Scientist: How does a small helical binder hold a surface where greasy leucines lie right beside charged carboxylates? The target is an ECs1072 family phage-associated protein from Escherichia coli, and the minibinder has 82 residues.

Target sequence: MSGNIYTLYKSHCENVGKYRGIEISGVVSSVEISKVESRATLLTLLDLVLHEHRKKFGTPYNQLNGKKALVHLILMKHHWMPKQINKMKFDELLLSIQDELTLDKISVASEHIALLQDAVDLEIATEEETSLLEAWKKYRVLLNRVDTSTAPDIEWPAIPVME

Starting binder: SEIRRRVEEMKAKARAAGAPASIIERLDTALDAYESAVKNGASEKRIQKARQYAERVLKLAQISVEYSAMAKSGKLFANSNQ

Here is the predicted structure of the unmutated complex.
């Protein structure tokens, strides 16, 4: 994927790595890198889920900026009071919307697959786009296999990237 | 054409939002594929496929513009405590 999902993902990779004291470019175990990438993927998809939630439910008087979108989503799903939601740890908040995060990832993957498949069918796909199509198909398969019982240490497959 | 107008409008939005150049390239490719199919008298099936592709690229571009605006605004939730 070119474009802004990758930009968000890279920003999250940098932030997670910095917070955890891990340099992704250096001598770090493949396990630690995979954990950073899995977390960055989750945070990227959270931003996308919340963006769509703001579009659907935001108003000129309450645009659900920042954390407000997450609080509102959880309120609508679980009917917990905002006071309770605001006291929850971040990983508990993510767990409470785990299904929404997974379903939106599959929807995003399906849209990218459809677009790239059209380019292949029209015989205008580049070699990079053909490789990206394969990567998105693999990603969707892996999403269906994600073991969420390992929360908060869920291992999300990495978002497909160009090259 | 209607597709050309929409593509040019989306390219302007993408430039204003600072979206990646690759989105503009995909929009141009989709427009060229559609207009070439129409100009060359391709089958109705081929023209409809090219239009479908252009519609999907327009949708992707709109999403990319929205993500670029989201990234610039600093309004992302992820106050990372990761």

Colleague: In general, it has to cover the hydrocarbon while leaving the charges a partner or access to water. The structures and outcomes here come from a computational model, so they are plausible predictions that no measurement has checked. Each variant is compared with its parent, the best design up to that point.

Scientist: Binder Val57, in helix 3, rests against target Leu115. Should I prioritize valine 57 to serine when choosing binders to make?

Colleague: Yes, predicted binding rises, and this becomes the parent. Ser57 only grazes Leu115, while binder Arg26, Lys49 and Gln52 gain packing on target Met1, Asp121 and Asp118, respectively. Binder Glu66 and Gln82 lose some contacts. The smaller side chain may let its neighbours settle closer.

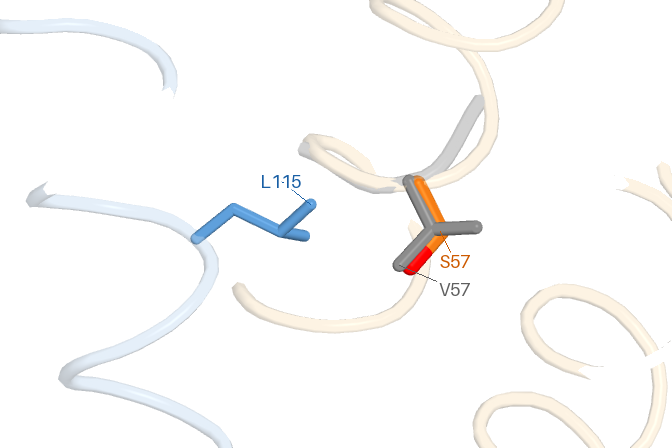
Valine 57 to serine beside target Leu115, with the old side chain gray, the new one orange and the target blue. Only one of the repeated predictions is pictured each time, with dashes for its possible hydrogen bonds; some don't hold up in repeat predictions, and the text doesn't count them.

Scientist: Binder Tyr53, in helix 3, lies across target Leu115, Asp118, Ala119, Leu122 and Ile124. Up, down or flat after tyrosine 53 to arginine?

Colleague: Sharply down, in the prediction. The model finds no reliable bound arrangement. That mostly nonpolar patch probably needs a broad ring, which a flexible, charged chain replaces poorly.

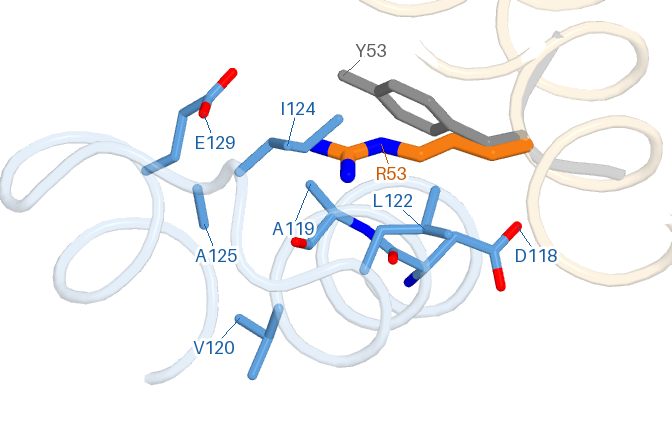
Tyrosine 53 to arginine, overlaid on the parent's pose, near target Asp118, Ala119, Leu122 and Ile124.

Scientist: One turn away, binder Lys49 touches target Leu122 and forms salt bridges with Asp118 and Asp121. What does lysine 49 to phenylalanine do to target engagement?

Colleague: Much weaker engagement is expected. The binder cannot be placed with confidence, plausibly because the ring crowds the carboxylates without balancing their charge.

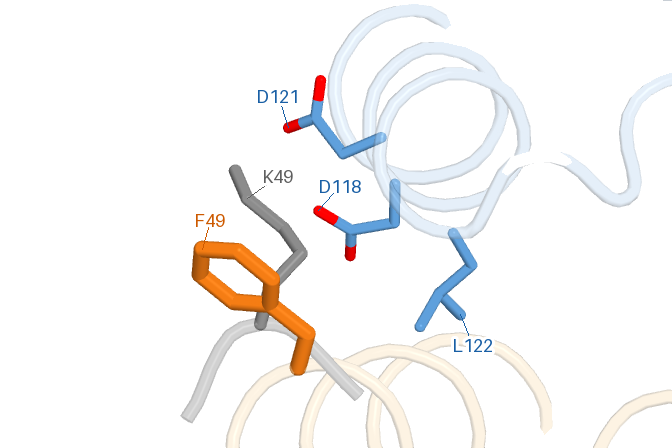
Lysine 49 to phenylalanine, with target Asp118, Asp121 and Leu122.

Scientist: Lys75, in the loop after the binder's helix 3, has no lasting target contact. Does lysine 75 to isoleucine deserve priority?

Colleague: Not particularly; predicted binding is about unchanged, so the parent stays. Ile75 meets target His12, and binder Leu76 and Asn79 reach target Gly66 and Tyr19, but these extra contacts bring no evident benefit.

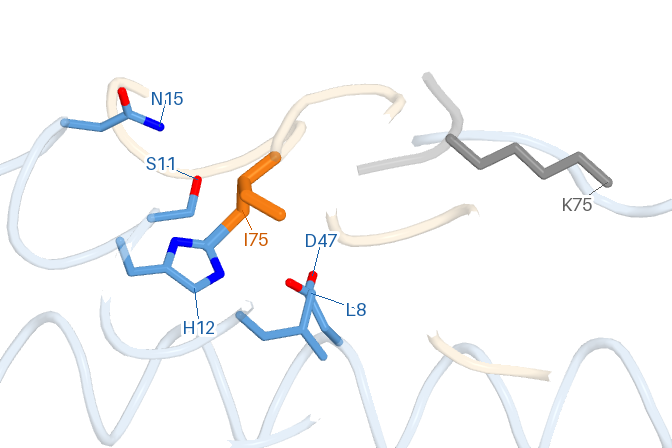
Lysine 75 to isoleucine near target Ser11, His12 and Asn15, with the parent overlaid on the new pose.

Scientist: In that loop, binder Phe77 nestles among target Leu46, Leu50, Lys67, Leu70 and Phe90. Suppose phenylalanine 77 to tyrosine accompanies tyrosine 53 to arginine, at the patch around target Leu122. Up, down or flat?

Colleague: Far down, as computed, with no trustworthy pose. Arg53 does that alone, so the pair says little about Tyr77.

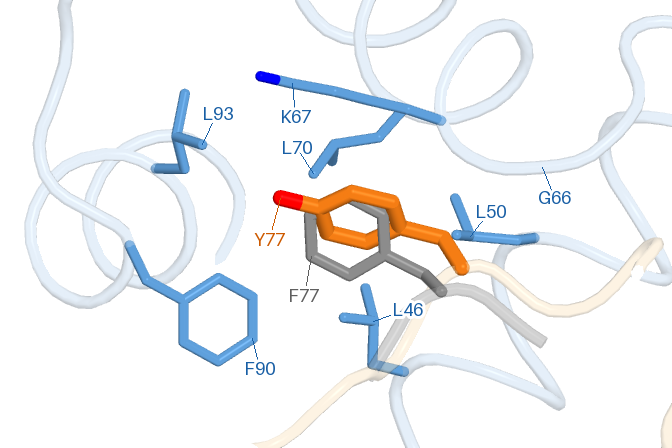
Phenylalanine 77 to tyrosine among target Leu46, Leu50, Leu70 and Phe90.

Scientist: Binder Leu76, also in the loop, leans on target Leu8. What follows for engagement from leucine 76 to isoleucine?

Colleague: Probably no change, by the model, and it is not carried forward. Ile76 touches target Asp47 instead, and binder Asn81 and Gln82 pick up target Arg39 and Val16, while binder Arg26 leaves target Met1. The loop seems able to trade contacts at little cost.

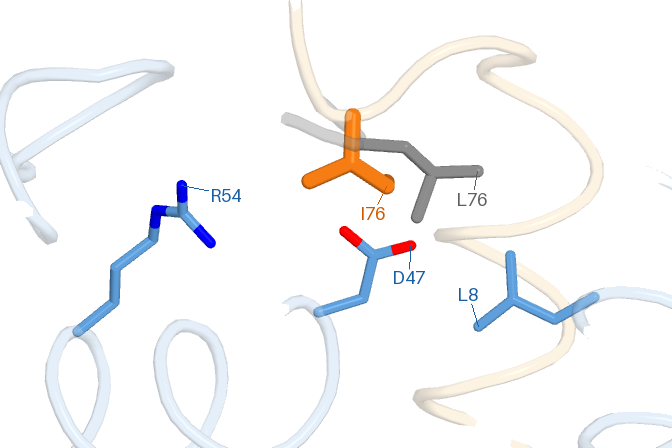
Leucine 76 to isoleucine, with target Leu8, Asp47 and Arg54.

Scientist: In helix 2, binder Arg26 lies against target Met1 and Leu115. Should I prioritize arginine 26 to glutamate?

Colleague: No, predicted binding falls steeply. No dependable complex emerges. Arg26 pairs with target Glu129 in the starting design, so reversing its charge probably brings repulsion.

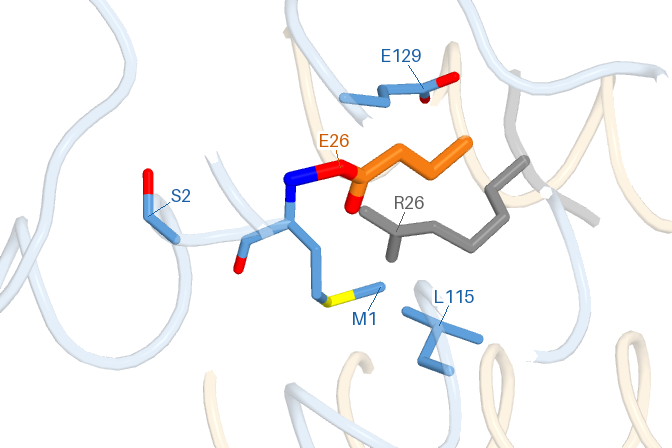
Arginine 26 to glutamate, with target Met1, Leu115 and Glu129.

Scientist: Binder Val65, in helix 3, just brushes target Asn4. Up, down or flat for valine 65 to leucine?

Colleague: Flat in the model, so valine stays. Leu65 hardly reaches Asn4 either, suggesting a peripheral position. Binder Ser64 loses a hydrogen bond to that asparagine without apparent penalty.

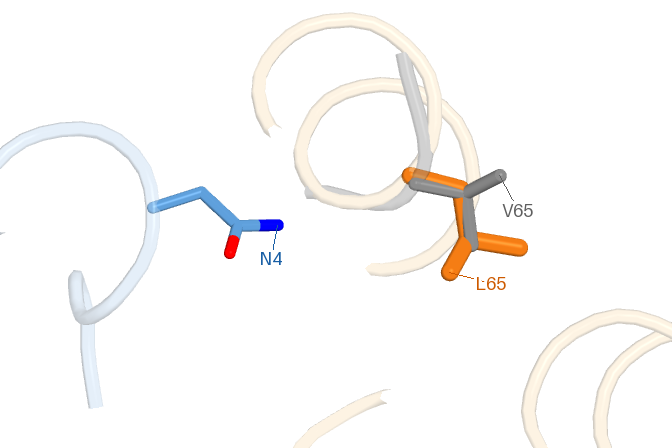
Valine 65 to leucine beside target Asn4.

Scientist: Back to the loop's Phe77, in the hydrophobic cluster around target Leu50 and Phe90. What do you expect of phenylalanine 77 to lysine?

Colleague: Essentially unchanged engagement is predicted, and the parent stands. Lys77 holds no stable contact, while binder Asn81 gains a backbone hydrogen bond to target Arg39, and binder Gln82 meets target Asn15 and Val16. These may compensate, or the ring may contribute less than its contacts suggest.

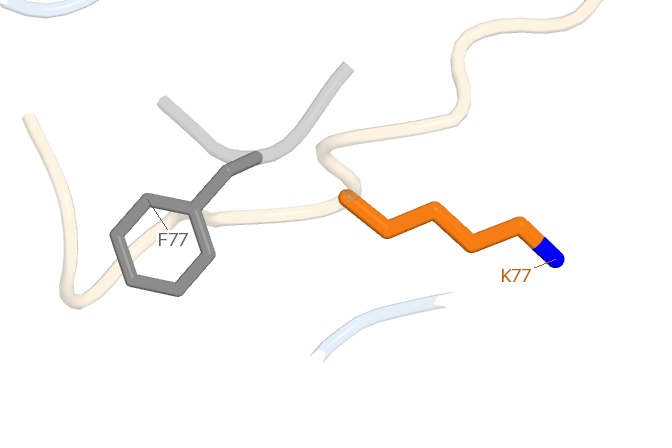
Phenylalanine 77 to lysine, with the parent overlaid on the new pose and no target residue near enough to draw.

Scientist: Binder Arg56, in helix 3, covers target Ala114 and Leu115 and pairs with Asp118. Binder Gln82, at the chain's end, touches target Tyr19. Is arginine 56 to glutamine with glutamine 82 to arginine worth prioritizing?

Colleague: No, expected binding drops greatly. The binder's placement becomes uncertain. Losing the salt bridge is a plausible cause, but neither substitution appears alone.

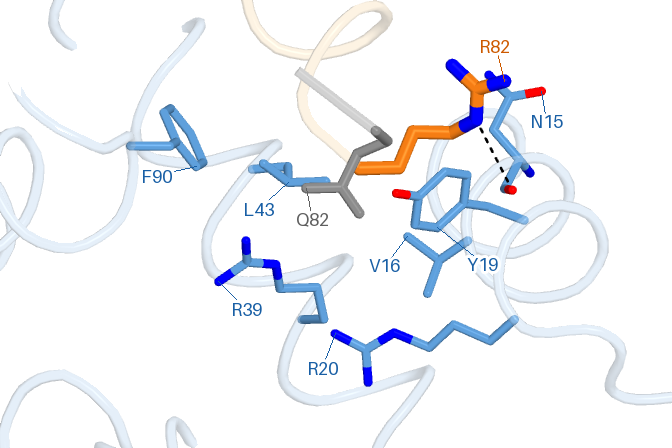
Glutamine 82 to arginine near target Val16, Tyr19, Arg20 and Arg39.

Scientist: Binder Gln52, in helix 3, sits against target Asp118 and hydrogen-bonds to it. Which way does glutamine 52 to asparagine go?

Colleague: Modelled binding goes down. Asn52, one methylene shorter, scarcely reaches Asp118. Binder Lys49 also loses its salt bridge and packing there, and binder Arg56 its packing. Glutamine's length may keep this whole network together.

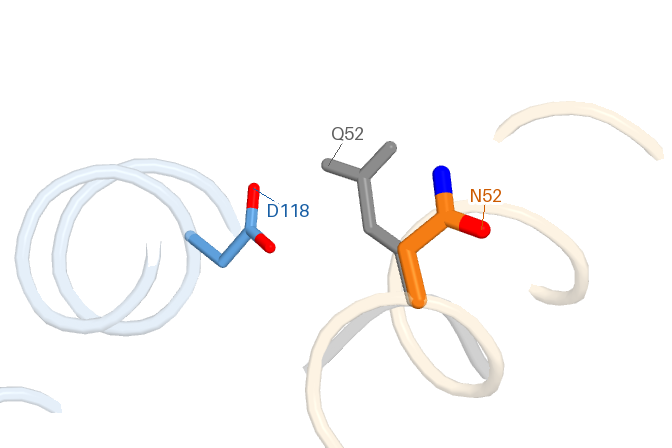
Glutamine 52 to asparagine beside target Asp118.

Scientist: Binder Leu60, in helix 3, contacts target Leu115, while the loop's Ala78 has no regular partner. What is the consequence of leucine 60 to phenylalanine with alanine 78 to serine?

Colleague: Much stronger engagement is predicted, and both enter the parent. Phe60 keeps Leu115 and extends to target Gly3, Asn4 and His112, with a backbone hydrogen bond to Asn4. Binder Ile63 gains packing on that asparagine, though binder Ser64 loses its hydrogen bonds there and binder Arg26 loses target Met1. Ser78 remains unengaged. The larger ring bridging two parts of the target is the likelier explanation, but no variant isolates it.

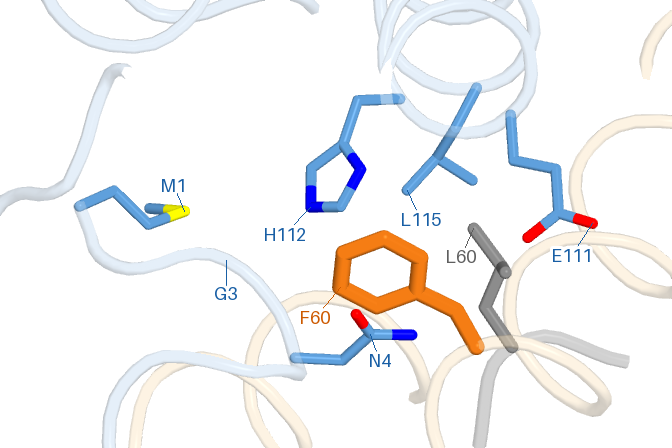
Leucine 60 to phenylalanine, with target Gly3, Asn4, His112 and Leu115.

Scientist: Next door, binder Lys59 makes only glancing contact with target Glu111. Should I prioritize lysine 59 to asparagine?

Colleague: Yes, computed binding rises, making this the parent. Asn59 is similarly marginal to Glu111, and the contacts don't explain the gain.

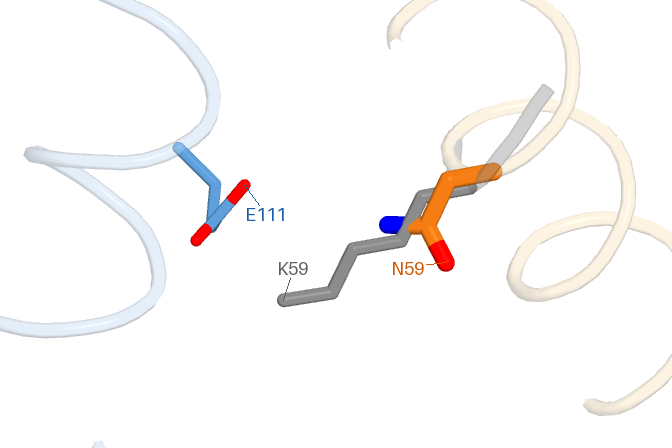
Lysine 59 to asparagine beside target Glu111.

Scientist: Farther along helix 3, binder Met70 fits against target Leu8, Asp47 and His51. Up, down or flat after methionine 70 to glutamine?

Colleague: Down by a lot, the model predicts. Gln70 trades that packing for a hydrogen bond to target Arg54. Binder Phe60 also loses target Gly3 and Asn4, and binder Arg56 its packing on target Asp118. Methionine's nonpolar chain may help seat the entire helix.

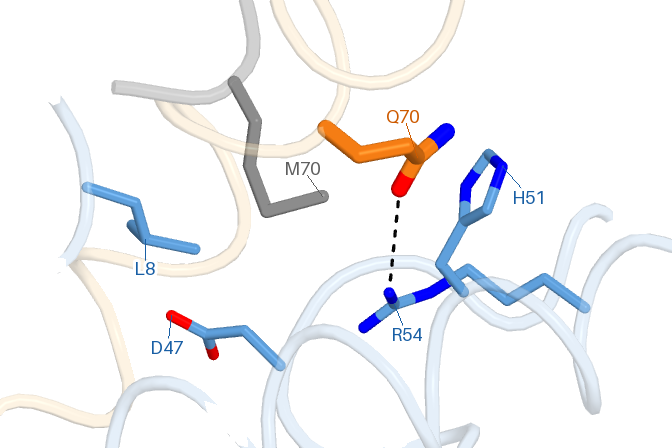
Methionine 70 to glutamine, with target Leu8, Asp47, His51 and Arg54.

Scientist: On the same helix, binder Tyr67 touches target Ile5, Leu8, Leu48 and His51, and binder Phe60 spans target Gly3, Asn4, His112 and Leu115. How does engagement respond to phenylalanine 60 to methionine with tyrosine 67 to leucine?

Colleague: It is expected to weaken greatly. Met60 retains only His112 and Leu115, and Leu67 only Leu48 and His51. Binder Glu66 gains packing, but binder Ile63, Met70 and Leu76 lose some. The rings probably supply reach toward the target's N-terminal segment, though their shares cannot be separated.

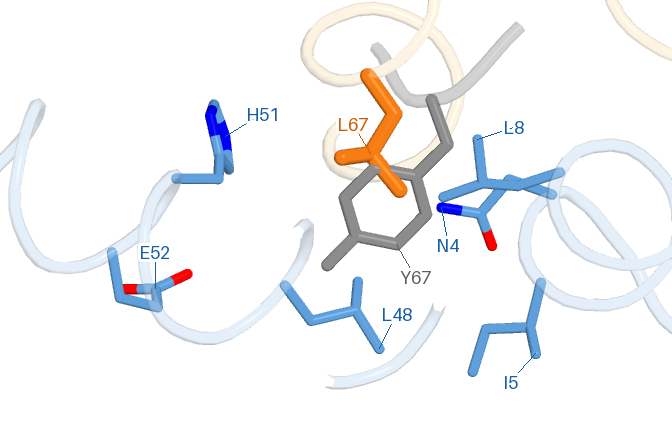
Tyrosine 67 to leucine, with target Ile5, Leu8, Leu48 and His51.

Scientist: Which design comes out best overall?

Colleague: The one combining valine 57 to serine, lysine 59 to asparagine, leucine 60 to phenylalanine and alanine 78 to serine. It is predicted to bind far better than the start, with a confidently modelled interface.

Its sequence: SEIRRRVEEMKAKARAAGAPASIIERLDTALDAYESAVKNGASEKRIQKARQYAERSLNFAQISVEYSAMAKSGKLFSNSNQ

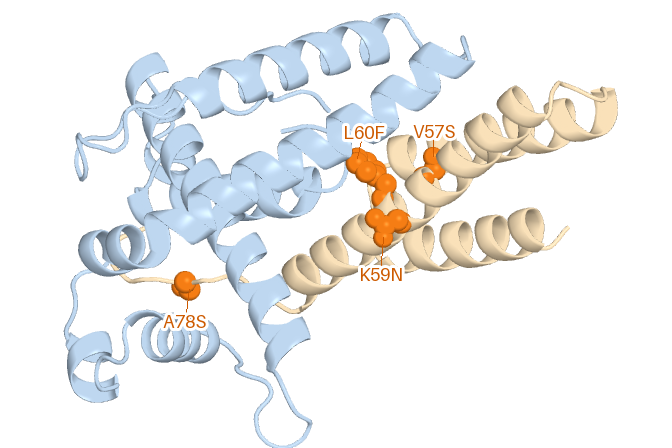
The whole final complex, with the target pale blue, the binder pale orange and side chains that differ from the start as orange spheres.

Scientist: So what does this target want from a binder?

Colleague: The predictions favor an interface carried mainly by helix 3. Binder Tyr53 supplies a ring for the patch around target Leu115 and Leu122. Beside it, target Asp118 and Asp121 suit long, positive or hydrogen-bonding chains: binder Lys49, Gln52 and probably Arg56. Helix 2 adds Arg26 near target Glu129. Farther along, the model prefers nonpolar Met70 and aromatic rings at binder positions 60 and 67, though the evidence for those rings comes from paired substitutions. Small, polar Ser57 and Asn59 are favored despite little direct contact.

The predictions argue against arginine at 53, phenylalanine at 49, an acid at 26, a shorter chain at 52 and a polar amide at 70. Single substitutions at 65 and at loop positions 75 to 77 make little difference, so preserving the helical contacts comes before adding new ones in the loop.